# Nanobody variants against a bacterial thioredoxin-like fold protein

The target is a bacterial thioredoxin-like fold domain-containing protein.

Target sequence: MKIQILGMGCSKCHILFNNTQAALQELGLPAELEKVEDFDRIAQAGVLQTPALRVDGKVILSGQTATVERLKSLLADCQSASSPSGNAQAKH

Starting nanobody (VHH), numbered sequentially along the chain: QLQLVESGGGLVQAGGSLRLSCTASGSVDIMGWFRQGPGKEREFVAYIYVPDGSTYYADSVKGRFTISRDNAKNTLYLQMNSLKSEDTAVYYCAAFSKAPDDLLVWGKGTRVTVSS

Predicted structure:
């Protein structure tokens, strides 16, 4: 499982990264967590608002942070099922 | 709301040149160009970091394309030289505005067709 936090170093970006790290720790998930801070990479991912959470190439959250408990639920759902990319930030 | 308007696309022969423009309606921190060719994923072309003017290019366009900006007109340019059929794409302007909400905004695109 590869997890990316996309954003250019804002305070919300820091919160999302730290809470994602804590969620992974509490779940005991062996995931690779990366910060993505380059404009070209963020734009290429189709992100319209930062910070964003991307799991195995799929954007799960954008333009917001999340609590550790919400992130644990979201990450657990990513392990059990994948959703078609029909909803994220590019669509209402 | 921040809006981006591209212009300058058209039909050009291989080896030719074309200049794209993108005007922003408000303050931006980064402006850049992306493109999407037929049946391909969107790919990065070039961007400029507005505060210090630093420029960044994809390897595929280095030496052929030049990105620049006119501060007074809030307008981004892409000078495309030595055009190849592989450069055929819809070219999108993109910009990032840090305030207030860390928004990344896209233009509607301008079509470039390079004929052989």
């Amino acid at each position: 499982m590869k997890i990316q936090i996309l954003g250019m170093g804002c305070s919300k970006c820091h919160i999302l990264f730290n809470n994602t790290q804590a969620a992974l720790q509490e779940l005991g998930l062996p995931a690779e967590l990366e910060k993505v801070e380059d404009f070209d990479r963020i734009a290429q991912a189709g992100v319209l608002q930062t910070p964003a959470l991307r799991v195995d190439g799929k954007v799960i959250l954008s333009g917001q942070t999340a609590t550790v408990e919400r992130l644990k639920s979201l990450l657990a759902d990513c392990q059990s099922a994948s959703s078609p990319s029909g909803n994220a930030q590019a669509k209402h | 709301q921040l809006q981006l308007v591209e212009s300058g696309g058209g039909l050009v022969q291989a080896g030719g040149s074309l200049r794209l423009s993108c005007t922003a309606s408000g303050s931006v921190d980064i402006m850049g160009w992306f493109r999407q060719g037929p049946g391909k994923e969107r790919e990065f072309v070039a961007y400029i970091y507005v505060p210090d003017g630093s420029t960044y290019y994809a390897d595929s366009v280095k030496g052929r394309f030049t990105i620049s900006r006119d501060n007074a007109k809030n307008t981004l340019y892409l000078q495309m030289n030595s055009l190849k059929s592989e450069d055929t794409a819809v070219y999108y302007c993109a910009a990032f505005s840090k305030a207030p909400d860390d928004l990344l905004v896209w233009g509607k695109g301008t079509r470039v067709t390079v004929s052989s």

All structures and effects on binding are a prediction model's estimates, not measurements.

## Candidate 1: K98R

Judged against the starting design, K98R improves predicted binding. Binder K98 has no steady contact with the target, whereas R98 donates a hydrogen bond to the backbone of target M8, in a loop. Both side chains are positive, so the gain probably comes from arginine's longer reach and additional donors. This candidate becomes the parent.

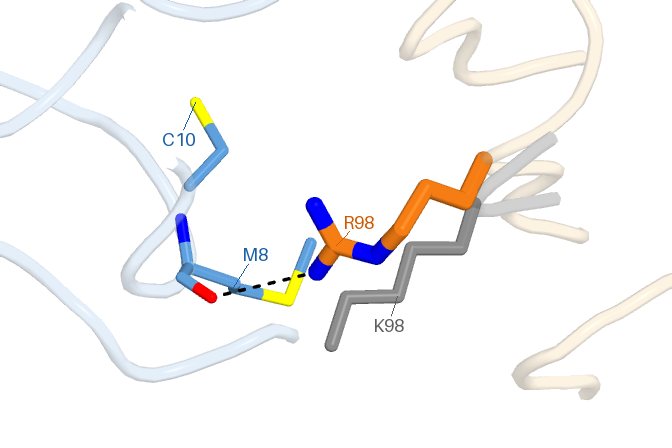
K98R beside target M8 and C10, with the old side chain gray, the new one orange and target residues blue. Each close-up shows one of several predicted models, with close polar atoms joined by dashes; some don't hold up in repeat predictions, and the text doesn't count them.

## Candidate 2: I30L+A94I+F96S

Consider I30L+A94I+F96S. It badly hurts predicted binding. In the parent, binder I30 and F96 both rest against target M8 and F39, while binder A94 only grazes F39. The candidate cannot be placed reliably, so its contacts are unknown. Trading an aromatic ring for a small polar serine could remove much of the hydrophobic contact, but the three effects are not separated. The parent stays.

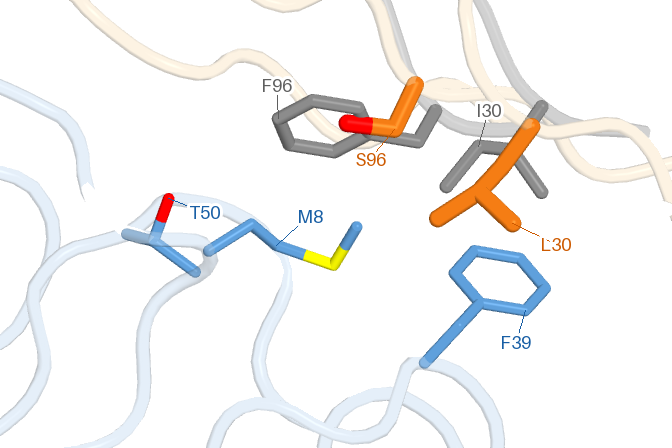
I30L and F96S with target M8, F39 and T50.

## Candidate 3: F96N

In the model, F96N appears to compromise binding severely. No dependable bound arrangement emerges once the binder loses the ring that lies against target M8 and F39. Methionine and phenylalanine offer a greasy surface, which a short polar amide is unlikely to cover well. This single substitution shows that binder F96 matters in itself, and it is retained.

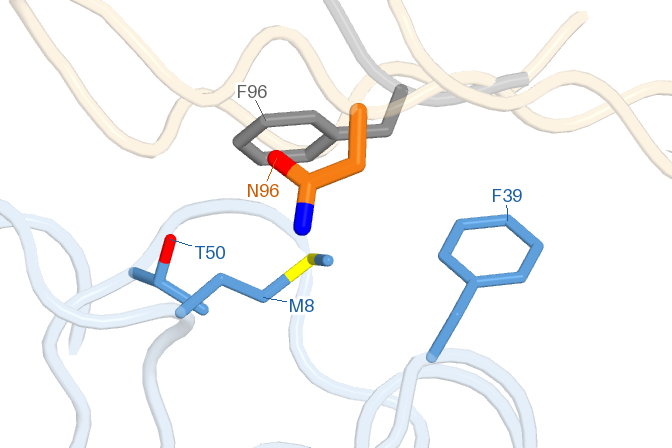
F96N with target M8, F39 and T50.

## Candidate 4: D102L

Relative to the parent, D102L greatly diminishes predicted binding. Binder D102 sits against target T50, making a backbone-to-backbone hydrogen bond and a further hydrogen bond with it. With leucine, the binder's placement becomes uncertain. A bulky nonpolar side chain may fit poorly at this close polar contact, or disfavor the required backbone shape. The substitution is dropped.

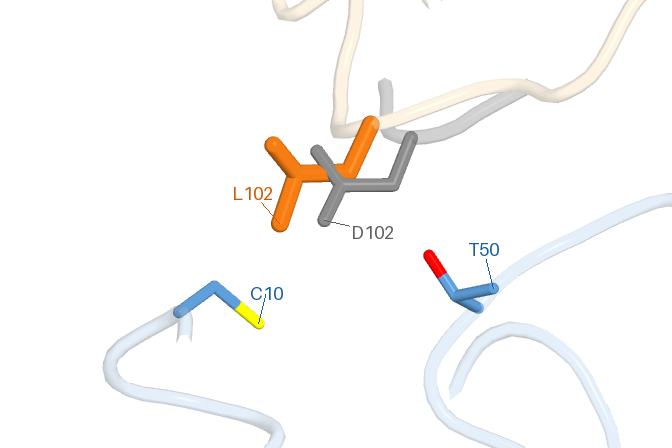
D102L with target C10 and T50.

## Candidate 5: I30Y+A95D+R98T

Next is I30Y+A95D+R98T. It is expected to hurt binding greatly, and the modelled complex is too uncertain to read. Threonine is probably too short to keep the hydrogen bond from binder R98 to target M8. Tyrosine may crowd the spot where binder I30 meets target M8 and F39, and aspartate adds charge where binder A95 skims that same ring. Any of these could contribute, and none is kept.

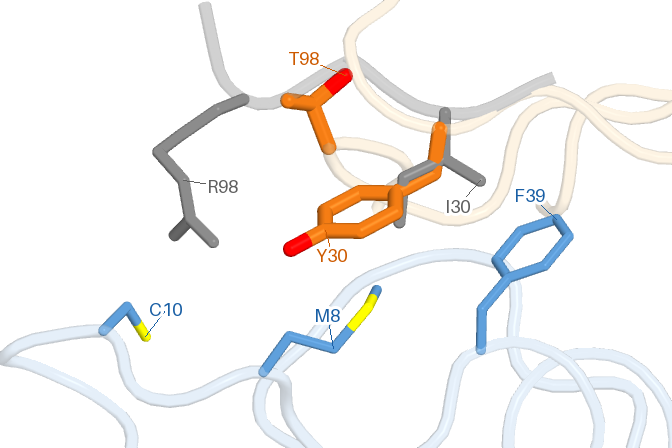
I30Y and R98T laid onto the parent's pose, with target M8, C10 and F39.

## Candidate 6: F96L+D102G+L103E

By prediction, F96L+D102G+L103E appears to weaken binding sharply. It alters the contacts of binder F96 with target M8 and F39, binder D102 with target T50, and binder L103 with target Q49. No trustworthy pose results. Reduced hydrophobic coverage, a looser backbone and a relocated negative charge are all possible causes. The parent is unchanged.

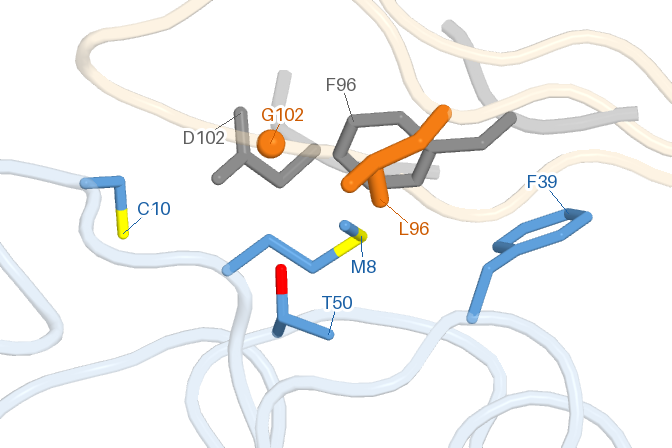
D102G and F96L with target M8, C10, F39 and T50.

## Candidate 7: A99S+D102G+L104I

Compared with the parent, A99S+D102G+L104I confers better predicted binding. Binder position 99 has no steady target contact before or after. G102 keeps the backbone pairing with target T50 and makes another hydrogen bond to it through its own backbone, so the aspartate side chain seems dispensable.

Binder I104 retains leucine's packing against target F39 and L48 and its backbone hydrogen bond with L48, but gives up target I42 and A43. Elsewhere, binder Y47 gains contact with target D40. These mixed changes do not single out a cause. All three substitutions join R98 in the new parent.

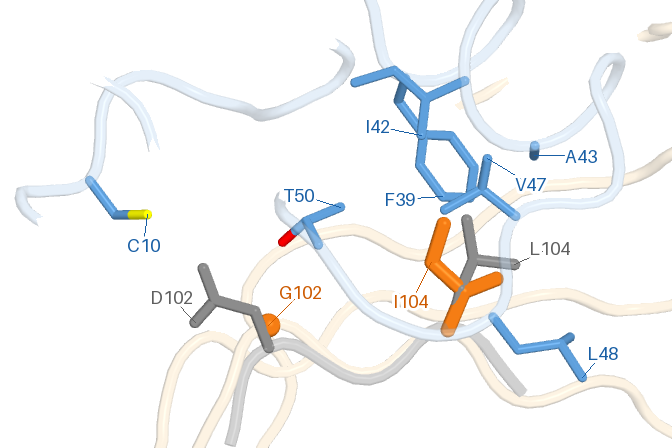
L104I and D102G with target C10, F39, I42, A43, V47, L48 and T50.

## Candidate 8: I30V+G102N

Take I30V+G102N. It helps predicted binding. Binder V30, though smaller than isoleucine, still reaches target M8 and F39. Binder N102 preserves the backbone pairing with target T50 and lies against that residue, in place of glycine's extra hydrogen bond. Next door, binder D101 exchanges a salt bridge with target K12 for a backbone hydrogen bond to target Q49.

A closer fit along this target loop may explain the gain, although neither substitution is tested alone. This candidate becomes the parent.

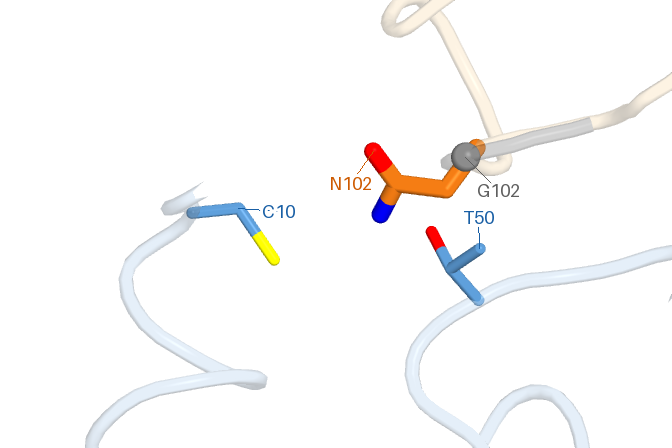
G102N with target C10 and T50.

## Candidate 9: A94F

As modelled, A94F appears to impair binding heavily. In this parent, binder A94 sits against target F39. Phenylalanine keeps that contact and extends to target A43, but binder F34 loses its own contact with F39. The added ring seems to disrupt existing packing around the target helix, so more hydrophobic bulk is not automatically useful. A94 stays.

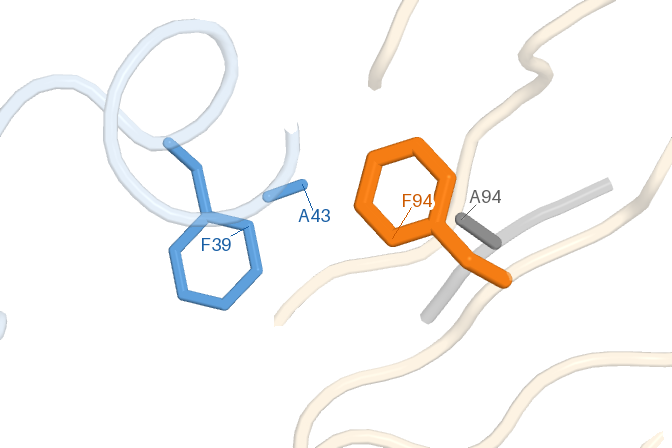
A94F with target F39 and A43.

## Candidate 10: Y47F+A95F

Against the parent, Y47F+A95F confers much weaker predicted binding. Binder F47 still lies against target F39 and D40 without the tyrosine hydroxyl. F95 loses alanine's faint touch on target F39, and neighboring binder A94 also comes off that ring. Bulk at 95 may distort the local surface, though the missing hydroxyl could matter too. Neither substitution is carried forward.

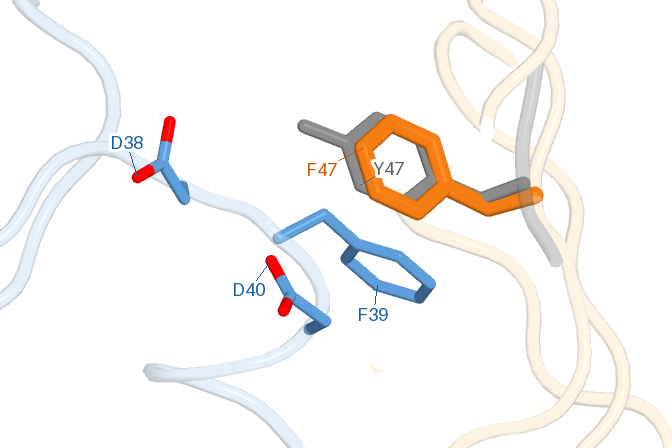
Y47F with target D38, F39 and D40.

## Candidate 11: Y47D+A94T+R98Y

Now consider Y47D+A94T+R98Y. It hurts predicted binding. Binder D47 still touches target F39, but tyrosine's packing against target D40 gives way to two negative charges close together. Binder T94 keeps the F39 contact, and Y98 keeps the hydrogen bond to the target M8 backbone while also leaning on M8 and C10.

Elsewhere, binder F34 trades target F39 for Q44, and binder Y49 gains contact with target M8 and a hydrogen bond to the F39 backbone. Charge repulsion and the altered F34 packing plausibly outweigh these additions. The parent stands.

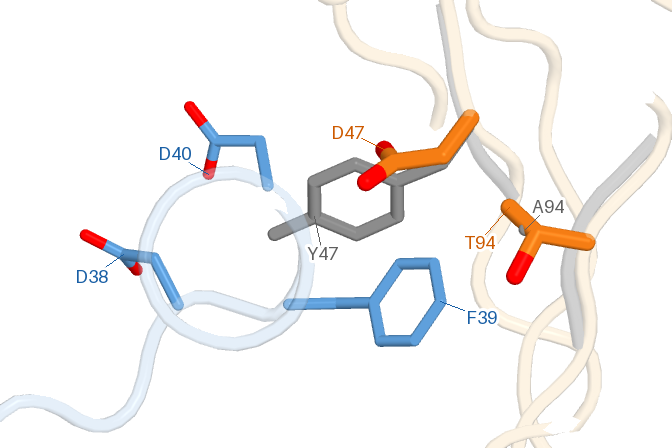
Y47D and A94T with target D38, F39 and D40.

## Candidate 12: Y47L+N102G

In the prediction, Y47L+N102G appears to compromise binding greatly, and the binder finds no convincing placement. The parent has Y47 across target F39 and D40, and N102 against target T50. Glycine at 102 is tolerated in candidate 7, which casts suspicion on the loss of the broad ring at 47, without isolating it. Both substitutions are discarded.

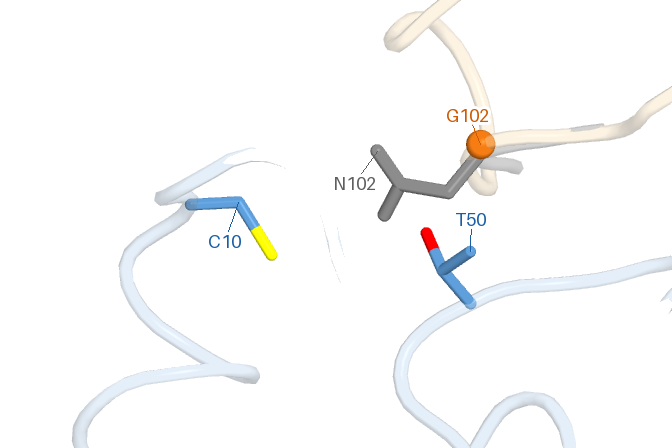
N102G laid onto the parent's pose, with target C10 and T50.

## Candidate 13: G32Y+F96K

Judged against the parent, G32Y+F96K sharply diminishes predicted binding. The new contacts cannot be read with confidence. Binder G32 just brushes target F39 and may leave no room for tyrosine, while lysine brings charge to where binder F96 covers target M8 and F39. The result agrees with F96N, although either substitution could be responsible. The parent is kept.

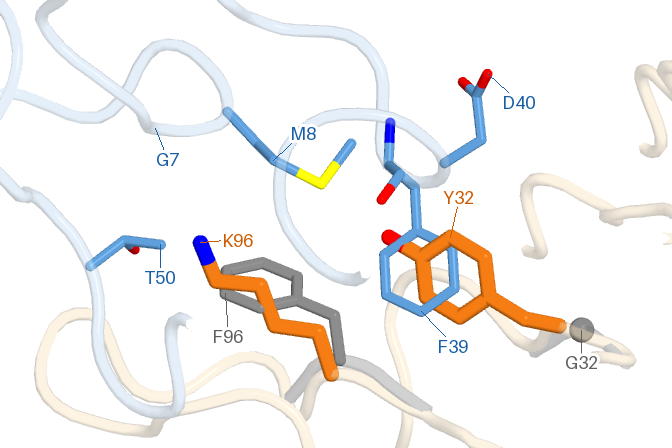
F96K and G32Y laid onto the parent's pose, with target G7, M8, F39, D40 and T50.

## Candidate 14: I104T

Turn to I104T. It is predicted to hurt binding badly. Like isoleucine, binder T104 contacts target F39 and L48 and pairs with the L48 backbone, so the contacts alone do not explain the drop. A reasonable inference is that threonine buries less nonpolar surface and places a hydroxyl among hydrophobic neighbors. I104 stays.

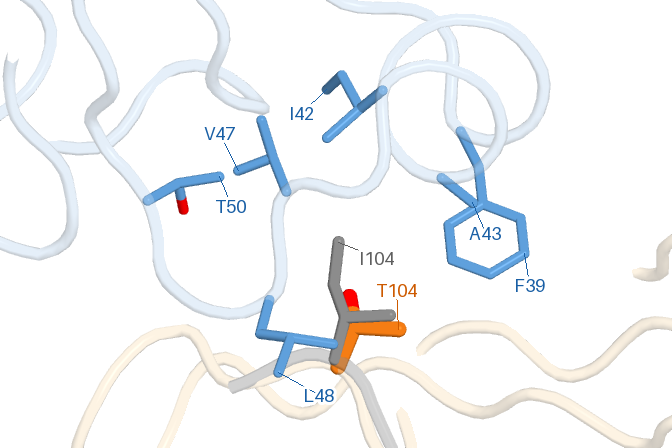
I104T with target F39, I42, A43, V47, L48 and T50.

## Candidate 15: Y47N+L103Q

As computed, Y47N+L103Q appears to reduce binding steeply. Binder N47 reaches target F39 but no longer D40. Where binder L103 rests against target Q49, glutamine only skims L48 and Q49. Binder D101 also loses its hydrogen bond to target Q49, and binder N102 its packing against target T50. The two polar replacements seem to loosen the fit at both helix and loop, and neither is kept.

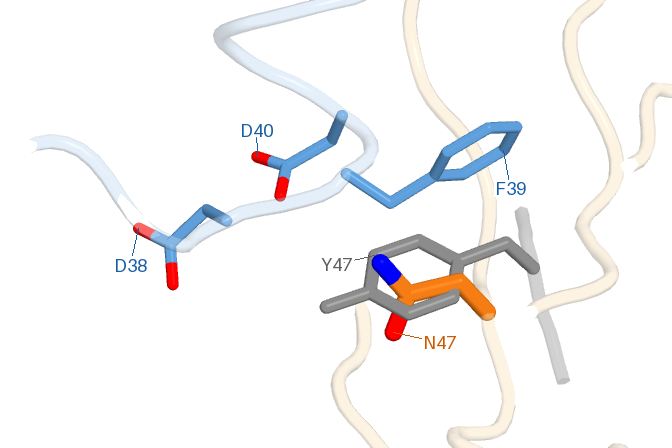
Y47N with target D38, F39 and D40.

## Candidate 16: A94H

Relative to the parent, A94H confers far poorer predicted binding. Binder A94 fits against target F39, whereas histidine leaves the complex without a reliable arrangement. Together with A94F, this suggests a space that suits a methyl group but is too tight for a ring. The parent is retained.

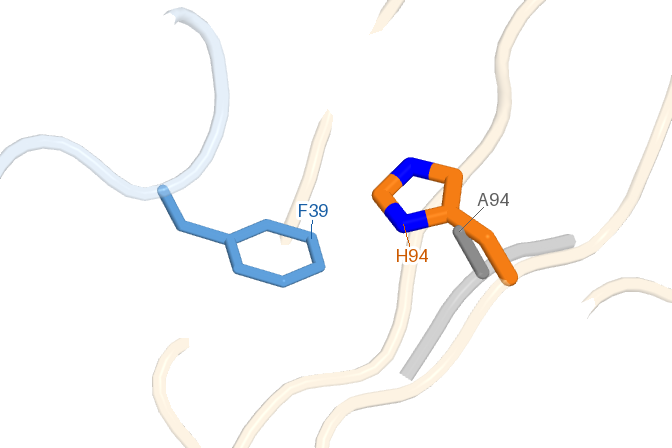
A94H with target F39.

## The resulting design

Candidate 8 is the best overall, with far better predicted binding than the start and a confidently modelled interface. It carries I30V+K98R+A99S+D102N+L104I.

Final sequence: QLQLVESGGGLVQAGGSLRLSCTASGSVDVMGWFRQGPGKEREFVAYIYVPDGSTYYADSVKGRFTISRDNAKNTLYLQMNSLKSEDTAVYYCAAFSRSPDNLIVWGKGTRVTVSS

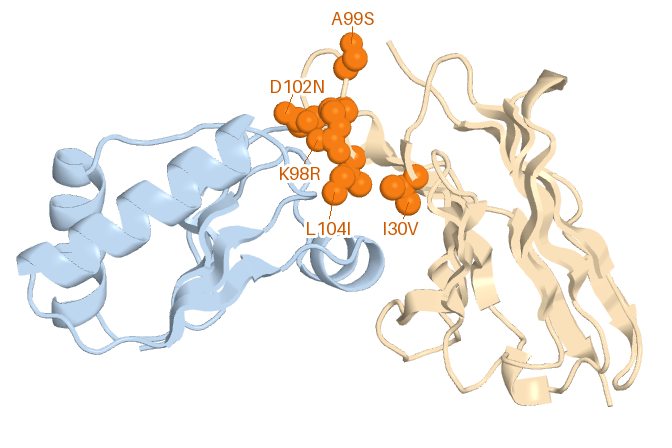
The whole final complex, with the target pale blue, the binder pale orange and side chains that differ from the start as orange spheres.

## What this target wants from a binder

The predictions favor a close hydrophobic fit around target F39, supplied by binder V30, F34, Y47, A94, F96 and I104, with V30 and F96 also covering target M8. The preferred side chains are phenylalanine at 96, tyrosine at 47, alanine at 94 and branched aliphatics at 30 and 104. Binder R42, F44 and W106 meet the target helix at Q44, D40 and A43 respectively, but like F34 they are never varied.

Along the target loops, the predictions favor hydrogen bonds involving the backbone: binder R98 to target M8, I104 to target L48, D101 to target Q49 and N102 to target T50. Arginine is preferred over lysine at 98. Position 102 accommodates asparagine, aspartate or glycine, and leucine at 103 supplies packing against target Q49.

Single substitutions argue against rings at binder position 94, polar replacements at 96 or 104, and leucine at 102. With less certainty, combined substitutions argue against bulk at 32 or 95, polar residues at 103, and losing the ring at 47 or placing a negative charge there beside target D40.